# Mutations in a minibinder designed against a UL30 family ribosomal protein

The target was a UL30 family ribosomal protein from a Micrarchaeota archaeon.

Target sequence: MLIAIIRVRGSIGVTHKVAETMKQLHLTRKNHCVVIEETETLKGMLQKVKDYVTWGELTEETNKKISAKGKQPYRLNPPKGGFKGSIKQPYPKGALGNRKEKINDLVNRML

Starting binder sequence: SDKEYIFLTVAFFYDKMDEAYYAKPKSVEELKKAYEKIFKLAEKMIEEKFREEIMKTLREAAEEDIEKWKANHQ

Backbone model:
């Protein structure tokens, strides 16, 4: 199962542990996106960075579209219509955290 | 630690570069000028021991940014 992870927030308040995990995920810049196979290791890493990223299950259709942007990490545009919530709160009230299959809508608005 | 310094310093300047990238520069030259201002500041602020490594990282990121900016504005 492929997971798309998008960096939503910059480095304000970032600890060294969060910064190191972001580097390991290749999510060092805002609006960067990576596509990674889901593992227990990834779930643990996502919990460490959950206040800075949003993620969810990527469909094959959306993966084909984003892959056209070249190699990972993908540098996406700011989303058309915005993130539809605070970048400091978790989905659905805000932009952060696990948004499940709704990640595909977000990726398409950022292509 | 040395590792902490490098990670946090790169992250700080990446934020500055992202601000410039998304500030709707009107041309590649305008974006390059903004990055050069950031690099001048970085060279003054970064400890000498780490300056070469961090500056190389920032300049490589800027080259990638310029290429992506061109692709989006052609």
């Amino acid at each position: 199962m492929l997971i798309a992870i998008i960096r939503v927030r910059g480095s304000i308040g970032v600890t060294h542990k969060v910064a190191e995990t972001m580097k390991q995920l290749h999510l060092t810049r805002k609006n960067h996106c990576v596509v990674i196979e889901e593992t227990e290791t990834l779930k643990g890493m996502l919990q460490k960075v959950k206040d800075y990223v949003t993620w969810g299950e990527l469909t094959e259709e959306t993966n084909k579209k984003i892959s056209a942007k070249g190699k990972q990490p993908y540098r996406l545009n700011p989303p058309k219509g915005g993130f539809k919530g605070s970048i400091k709160q978790p989905y659905p009230k805000g932009a952060l955290g696990n948004r499940k299959e709704k990640i595909n809508d977000l990726v398409n608005r950022m292509l | 630690s040395d590792k902490e310094y490098i990670f946090l310093t790169v992250a700080f300047f990446y934020d500055k570069m992202d601000e410039a990238y998304y500030a709707k520069p009107k041309s590649v030259e305008e974006l390059k000028k903004a990055y050069e201002k950031i690099f001048k500041l970085a060279e003054k602020m970064i400890e000498e021991k780490f300056r070469e490594e961090i500056m190389k990282t920032l300049r490589e990121a800027a080259e990638e940014d310029i290429e992506k900016w061109k692709a989006n504005h052609q």

All structures and outcomes below were predicted by computation, and none was tested experimentally.

(1) E19D shortened an acidic side chain in binder helix 1, where Glu19 had made no consistent contact with the target. Carrying E19D, the binder was predicted to bind much more readily and became the running best. Asp19 only grazed target Lys30. Binder Asp18 now packed against Lys30, and binder Leu8 replaced Phe7 against target His16. These modest shifts did not readily explain so large a gain.

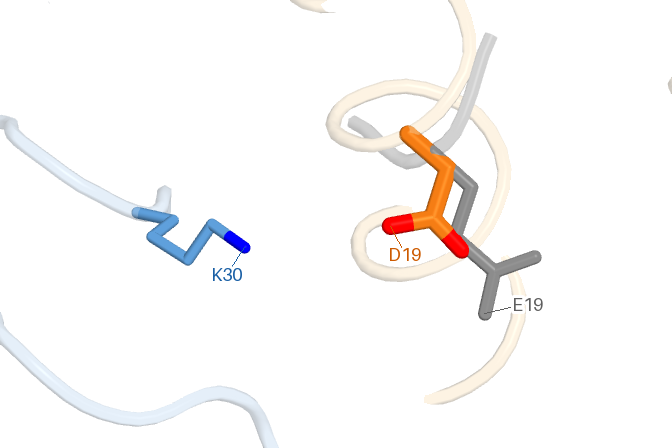
E19D (old side chain gray, new one orange) is shown with target Lys30 (blue). The close-ups each come from a single predicted structure, whose polar contacts are dashed; the text goes by what most predictions agree on, which may be fewer bonds.

(2) F7L+A11L altered helix 1, where Phe7 had rested against target Glu20 and Lys23, and the backbone of Ala11 had hydrogen-bonded to target Ser11. As a result, predicted affinity increased, and both mutations were kept. Leu7 lay against target Ala19, Glu20 and Lys23, and Leu11 against Ala19 and Thr28. Binder Asp19 gained a salt bridge to target Lys30, although the side chain of target Ser11 lost its hydrogen bonds to the binder. The leucines may have covered the nonpolar surface around Ala19 better, but their contributions could not be separated.

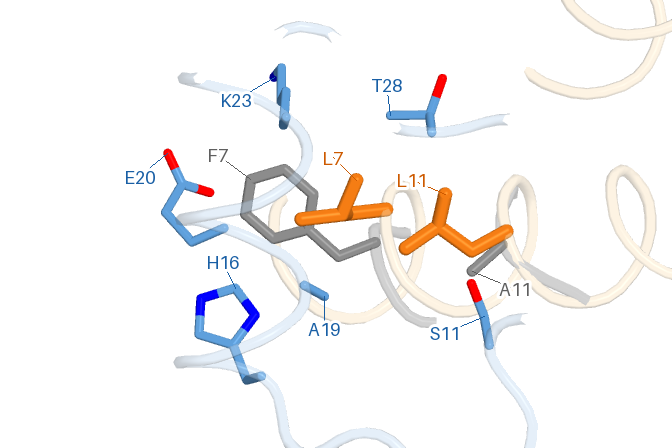
F7L+A11L is shown with target Ser11, Ala19, Glu20, Lys23 and Thr28.

(3) D65E lengthened Asp65 in helix 3, which had formed salt bridges with target Arg29 and Arg75. For predicted binding, the mutation was strongly detrimental, and it was dropped. Glu65 still paired with Arg75 but merely packed against Arg29. The extra methylene probably displaced the carboxylate from a spot where it could engage both arginines.

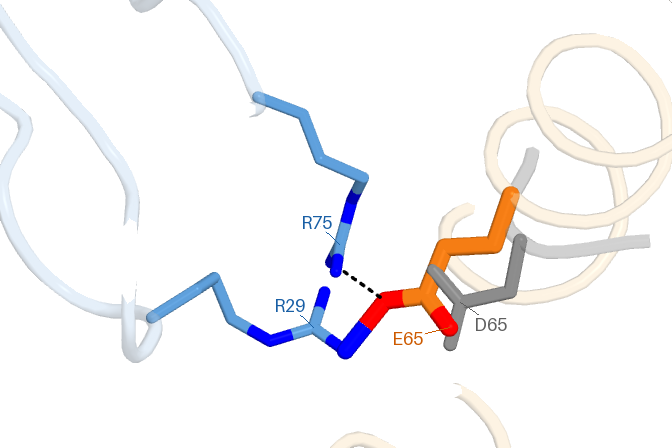
D65E is shown with target Arg29 and Arg75.

(4) Y22F removed the hydroxyl from Tyr22 in helix 1, which had packed against target Asn31 and Pro78 and hydrogen-bonded to Asn31, Arg75 and the Leu76 backbone. Compared with the running best, this mutant showed a gain in predicted affinity and took its place. Phe22 gave up those bonds and nestled against target Lys30, Asn31, Arg75 and Pro78. Ring packing apparently mattered more here than hydrogen bonds, which may not have repaid the cost of stripping water from the hydroxyl.

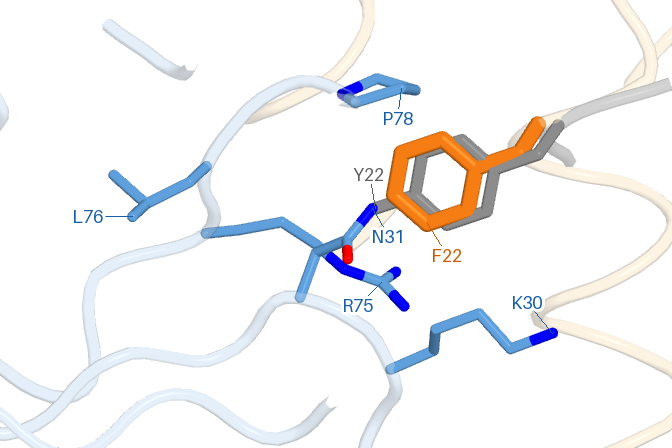
Y22F is shown with target Lys30, Asn31, Arg75, Leu76 and Pro78.

(5) K68R exchanged basic residues in helix 3, where Lys68 had hydrogen-bonded to the backbone of target Pro73 and leaned on Arg75. With K68R, the binder was predicted to bind about as before, and Lys68 was retained. Arg68 reproduced both interactions, so its larger head group seemed to add nothing.

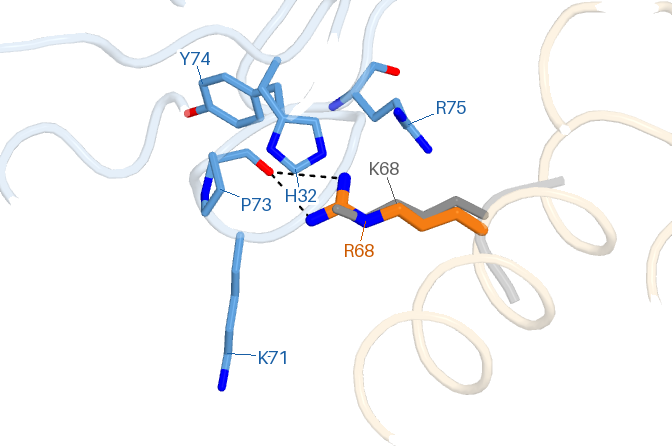
K68R is shown with target His32, Pro73 and Arg75.

(6) K68E reversed the charge of the same lysine, the neighbor of target Pro73 and Arg75. Predicted affinity roughly held, and the running best was unchanged. Glu68 lost the Pro73 hydrogen bond but formed a salt bridge with Arg75, against which it still packed. One interaction may have offset the other, or this position may have contributed little.

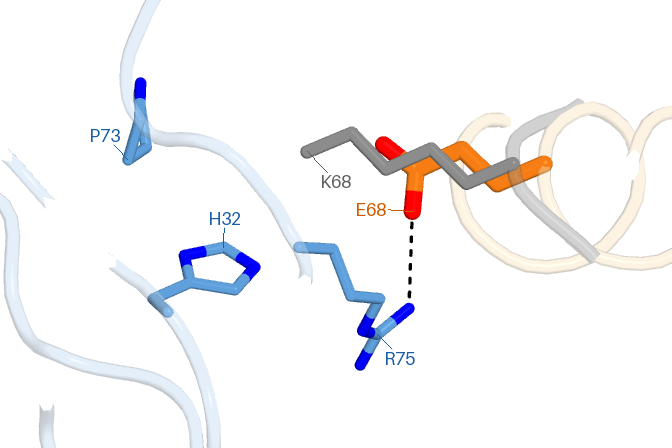
K68E is shown with target His32, Pro73 and Arg75.

(7) V28A trimmed Val28 in helix 2, which had no lasting contact with the target. For predicted binding, the mutation was essentially neutral, and it was not adopted. Ala28 also lay off the interface, which probably explained the tolerance.

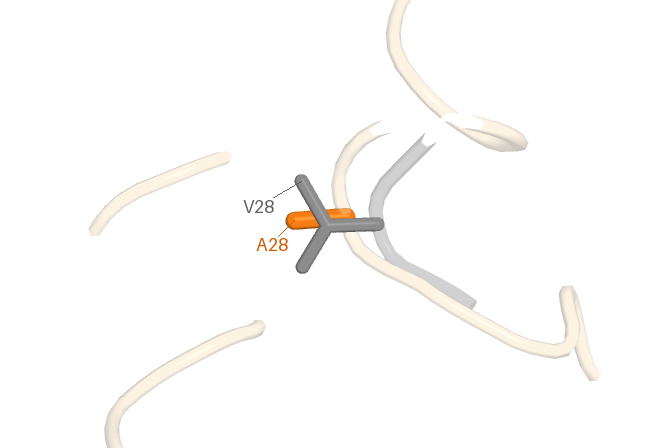
V28A is shown, with no target residue near enough to be drawn.

(8) D65E, now on the Phe22 background, again lengthened the aspartate that bridged target Arg29 and Arg75. Relative to the running best, the mutant showed a large loss of predicted affinity and was discarded. No reliable bound arrangement emerged. Together with mutant 3, this suggested that side-chain length mattered here even when charge was preserved.

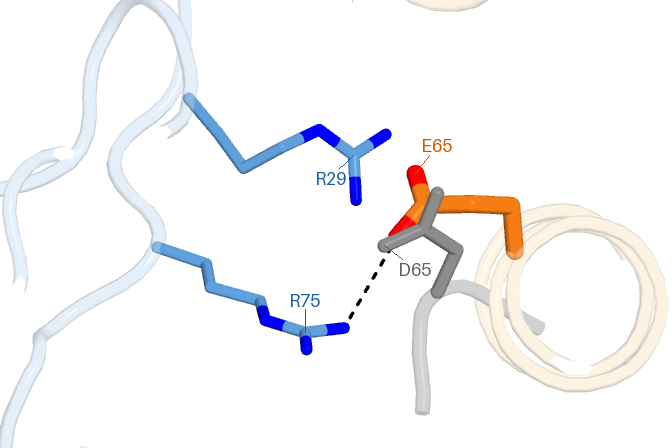
D65E is shown with target Arg29 and Arg75.

(9) L8I moved the branch point of Leu8 in helix 1, which had only brushed target Val14, Thr15, His16 and Ala19. Bearing L8I, the binder was predicted to bind much as before, and Leu8 stayed. Ile8 lightly touched the same residues except His16. Such loose contact presumably demanded no exact shape.

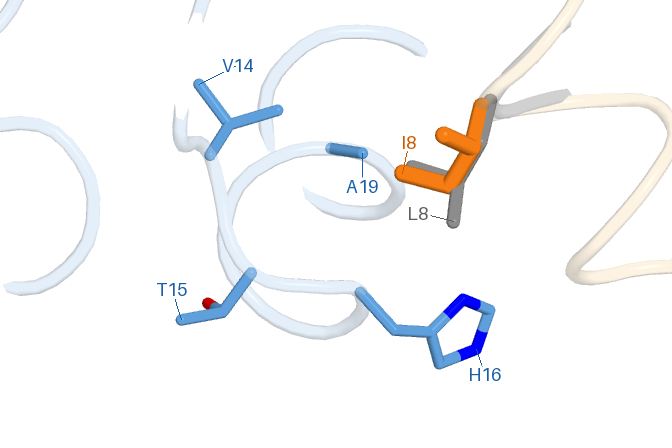
L8I is shown with target Val14, Thr15, His16 and Ala19.

(10) D18N neutralized Asp18 in helix 1, which had formed salt bridges with target Arg29 and Arg75, packed against Arg29 and Lys30, and hydrogen-bonded to the Lys30 backbone. As a result, predicted affinity fell sharply, and the mutation was rejected. Asn18 hydrogen-bonded to Arg29 and the Lys30 backbone but could form no salt bridge, and binder Asp15, Tyr21 and Phe22 also lost contacts. Because the two side chains are nearly the same size, the missing charge was the likely cause.

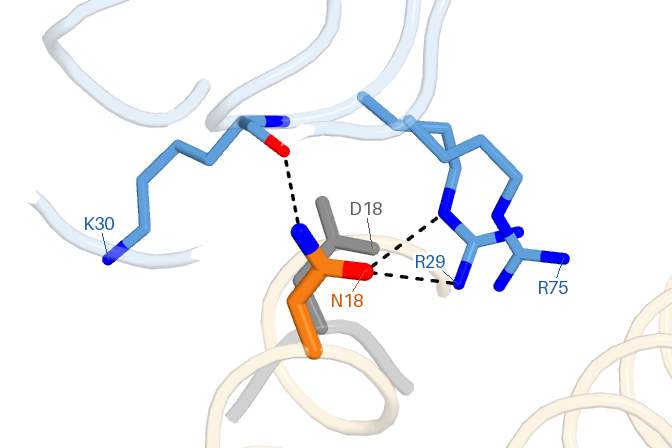
D18N is shown with target Arg29, Lys30 and Arg75.

(11) F22I replaced the ring that had lain against target Lys30, Asn31, Arg75 and Pro78. For predicted binding, the mutation was detrimental, and Phe22 was retained. Ile22 reached only Lys30 and Pro78. Target Arg75 gained a salt bridge with binder Glu64 but lost the one with Asp18, and binder Asp15 loosened its hold on target Ser11 and Ile12. A shorter, branched side chain seemed unable to fill the space occupied by the ring.

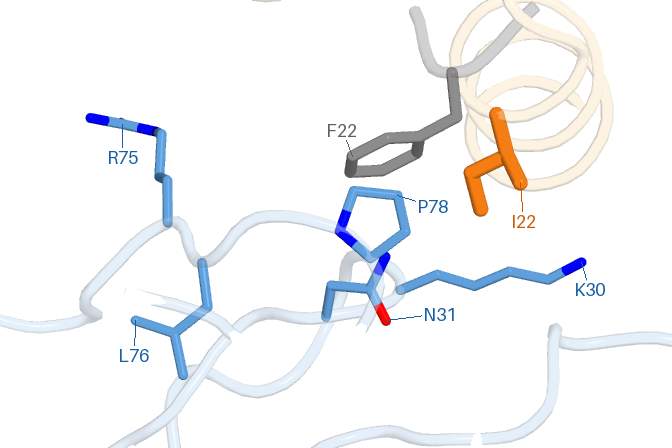
F22I is shown with target Lys30, Asn31, Arg75 and Pro78.

(12) F22Y+N72R restored the hydroxyl to the ring beside target Asn31 and Pro78, and replaced Asn72 in helix 3, which had skimmed target Lys69, Arg75 and Asn77. Against the running best, the mutant showed a loss of predicted affinity and was set aside. Tyr22 recovered its earlier hydrogen bonds. Arg72 hydrogen-bonded to target Asn77 and the Arg75 backbone but brought positive charge near Lys69. Mutant 4 suggested that the tyrosine accounted for some of the loss; the effect of Arg72 alone remained unknown.

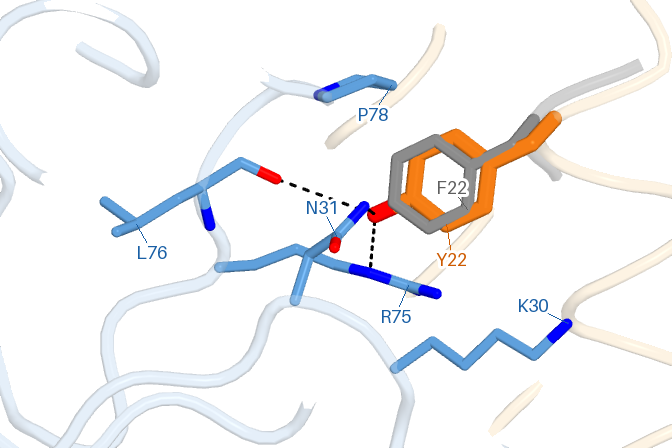
F22Y is shown with target Lys30, Asn31, Arg75, Leu76 and Pro78.

(13) F22T+N72Y changed the same positions, the closely packed Phe22 and the lightly engaged Asn72. With this pair, the binder was predicted to bind far less readily, and neither mutation was kept. Thr22 touched only target Pro78, while Tyr72 packed against target Lys69 and Arg75 and hydrogen-bonded to the Arg75 backbone. Loss of the ring was a plausible cause, given mutant 11, although Tyr72 may also have contributed.

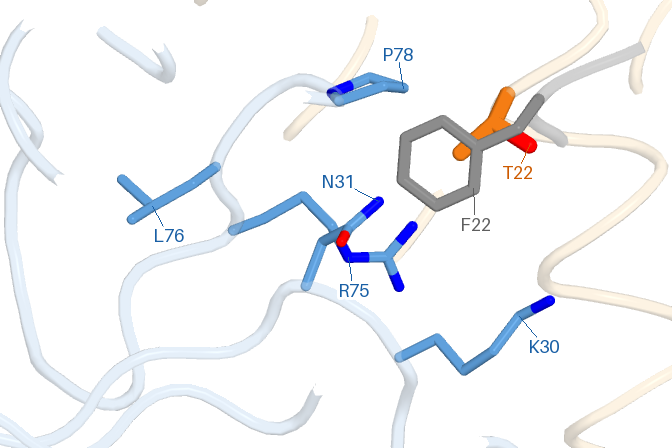
F22T is shown with target Lys30, Asn31, Arg75 and Pro78.

(14) Y14I replaced Tyr14 in helix 1, which had rested on target Thr28 and Arg29. As a result, predicted affinity dropped steeply, and the running best stood. The mutant could not be placed confidently on the target. An aromatic ring can lie flat along an arginine, and isoleucine may have lacked the reach and shape to do so.

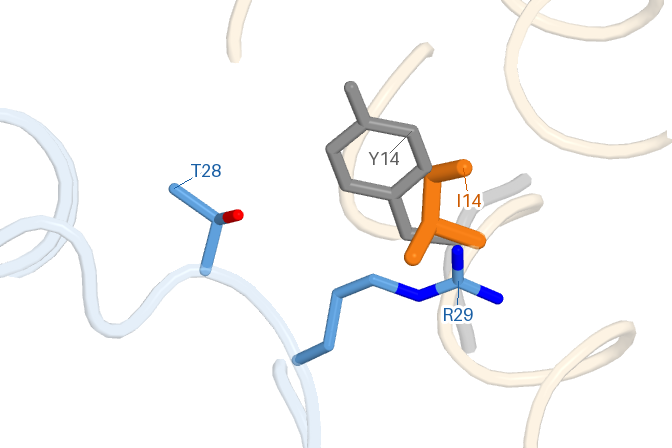
Y14I is shown with target Thr28 and Arg29.

(15) L7Q+L11T put polar residues in place of Leu7, which had contacted target Ala19, Glu20 and Lys23, and Leu11, which had contacted Ala19 and Thr28. For predicted binding, the pair was highly detrimental, and it was discarded. The modelled complex was too uncertain for contacts to be assigned. Weaker nonpolar packing around Ala19 would fit with mutant 2, but neither mutation could be singled out.

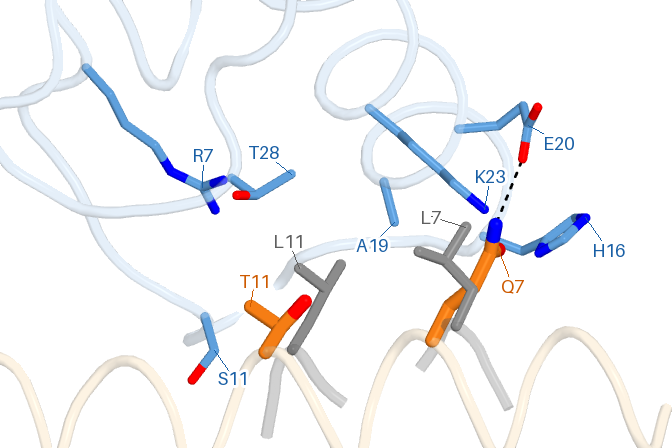
L7Q+L11T is shown with target Ala19, Glu20, Lys23 and Thr28.

(16) D15F placed a ring in helix 1, where Asp15 had sat against target Gly10 and Ser11 and hydrogen-bonded to the backbone of Ser11 and Ile12. In comparison to the running best, the mutant showed a large loss of predicted affinity and was dropped. Phe15 packed against Gly10 and Ile12 without hydrogen bonds. This target loop probably needed a compact acceptor for its backbone amides.

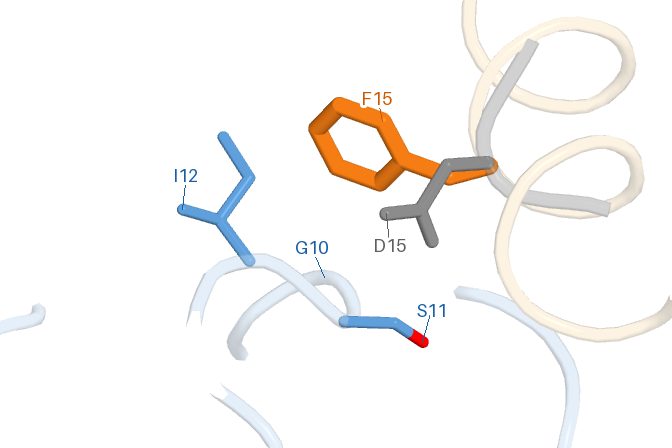
D15F is shown with target Gly10, Ser11 and Ile12.

(17) L8A+D18R shortened Leu8, in slight contact with target Val14, Thr15, His16 and Ala19, and reversed the charge of Asp18, the partner of target Arg29 and Arg75. Carrying both, the binder was predicted to bind much less readily, and neither was retained. No dependable binding mode was found. Repulsion between Arg18 and the target arginines would agree with mutant 10, though L8A was not tested alone.

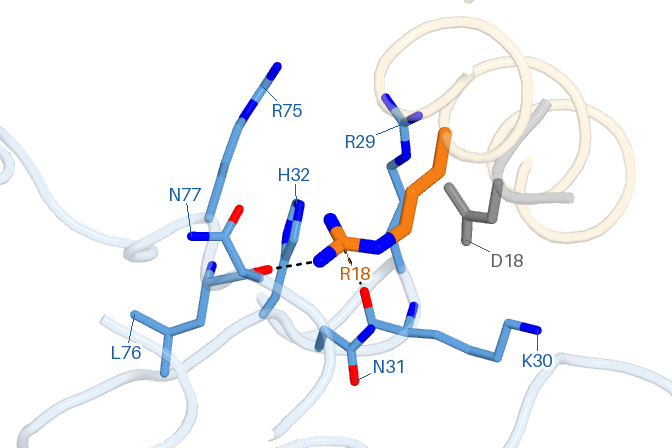
D18R is shown with target Arg29, Lys30 and Arg75.

(18) M17D introduced an acid in helix 1, where Met17 had made only glancing contact with target Arg29. As a result, predicted affinity decreased greatly, and Met17 was kept. The mutant's placement on the target was uncertain, and the slight original contact did not explain the loss. Aspartate may have disturbed the helix or its packing within the binder.

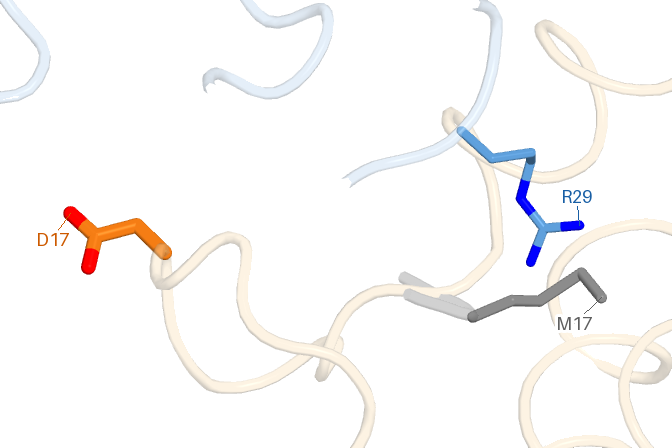
M17D, overlaid on the earlier design's pose, is shown with target Arg29.

(19) D15H substituted an imidazole for the carboxylate that had bonded to the backbone of target Ser11 and Ile12. For predicted binding, the mutation was strongly detrimental, and it was rejected. No trustworthy complex was obtained. Like phenylalanine, histidine is bulkier than aspartate and lacks its negative charge, so it probably suited the loop poorly despite being polar.

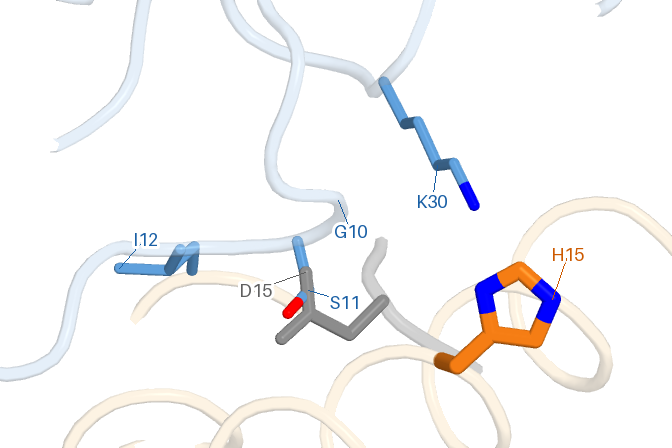
D15H is shown with target Gly10, Ser11, Ile12 and Lys30.

The best design overall was mutant 4, which carried F7L+A11L+E19D+Y22F. Its interface was modelled with confidence, and it was predicted to bind far better than the starting binder.

Final binder sequence: SDKEYILLTVLFFYDKMDDAYFAKPKSVEELKKAYEKIFKLAEKMIEEKFREEIMKTLREAAEEDIEKWKANHQ

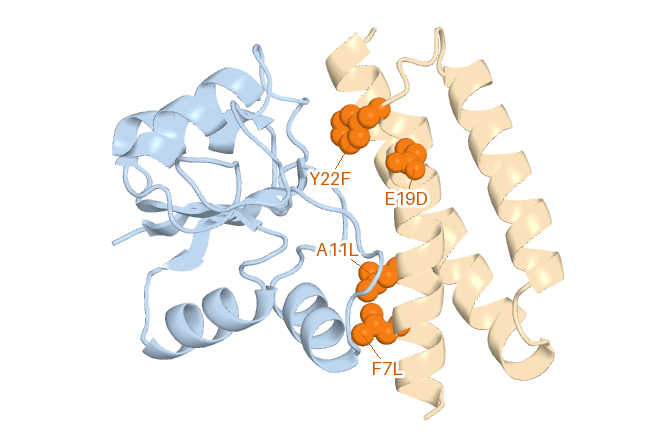
The final complex is shown with the target in pale blue, the binder in pale orange and the side chains that differ from the start as orange spheres.

Against this target, the predictions favored short acidic side chains in specific places: binder Asp18 and Asp65 pairing with target Arg29 and Arg75, Asp15 against the backbone of target Ser11 and Ile12, and Asp19 beside target Lys30. They favored aromatic rings at binder position 14, over target Thr28 and Arg29, and at position 22, beside target Asn31 and Pro78, where phenylalanine outperformed tyrosine. Leucines at binder positions 7 and 11, tested only as a pair, suited the surface around target Ala19. Binder positions 8, 28 and 68 tolerated the single mutations tried.

The predictions argued against neutralizing the binder's Asp18, lengthening Asp65, putting a bulky ring at position 15, removing the ring at 14 or 22, making both 7 and 11 polar, or replacing Met17 with aspartate. Added hydrogen bonds or salt bridges did not by themselves ensure better predicted binding.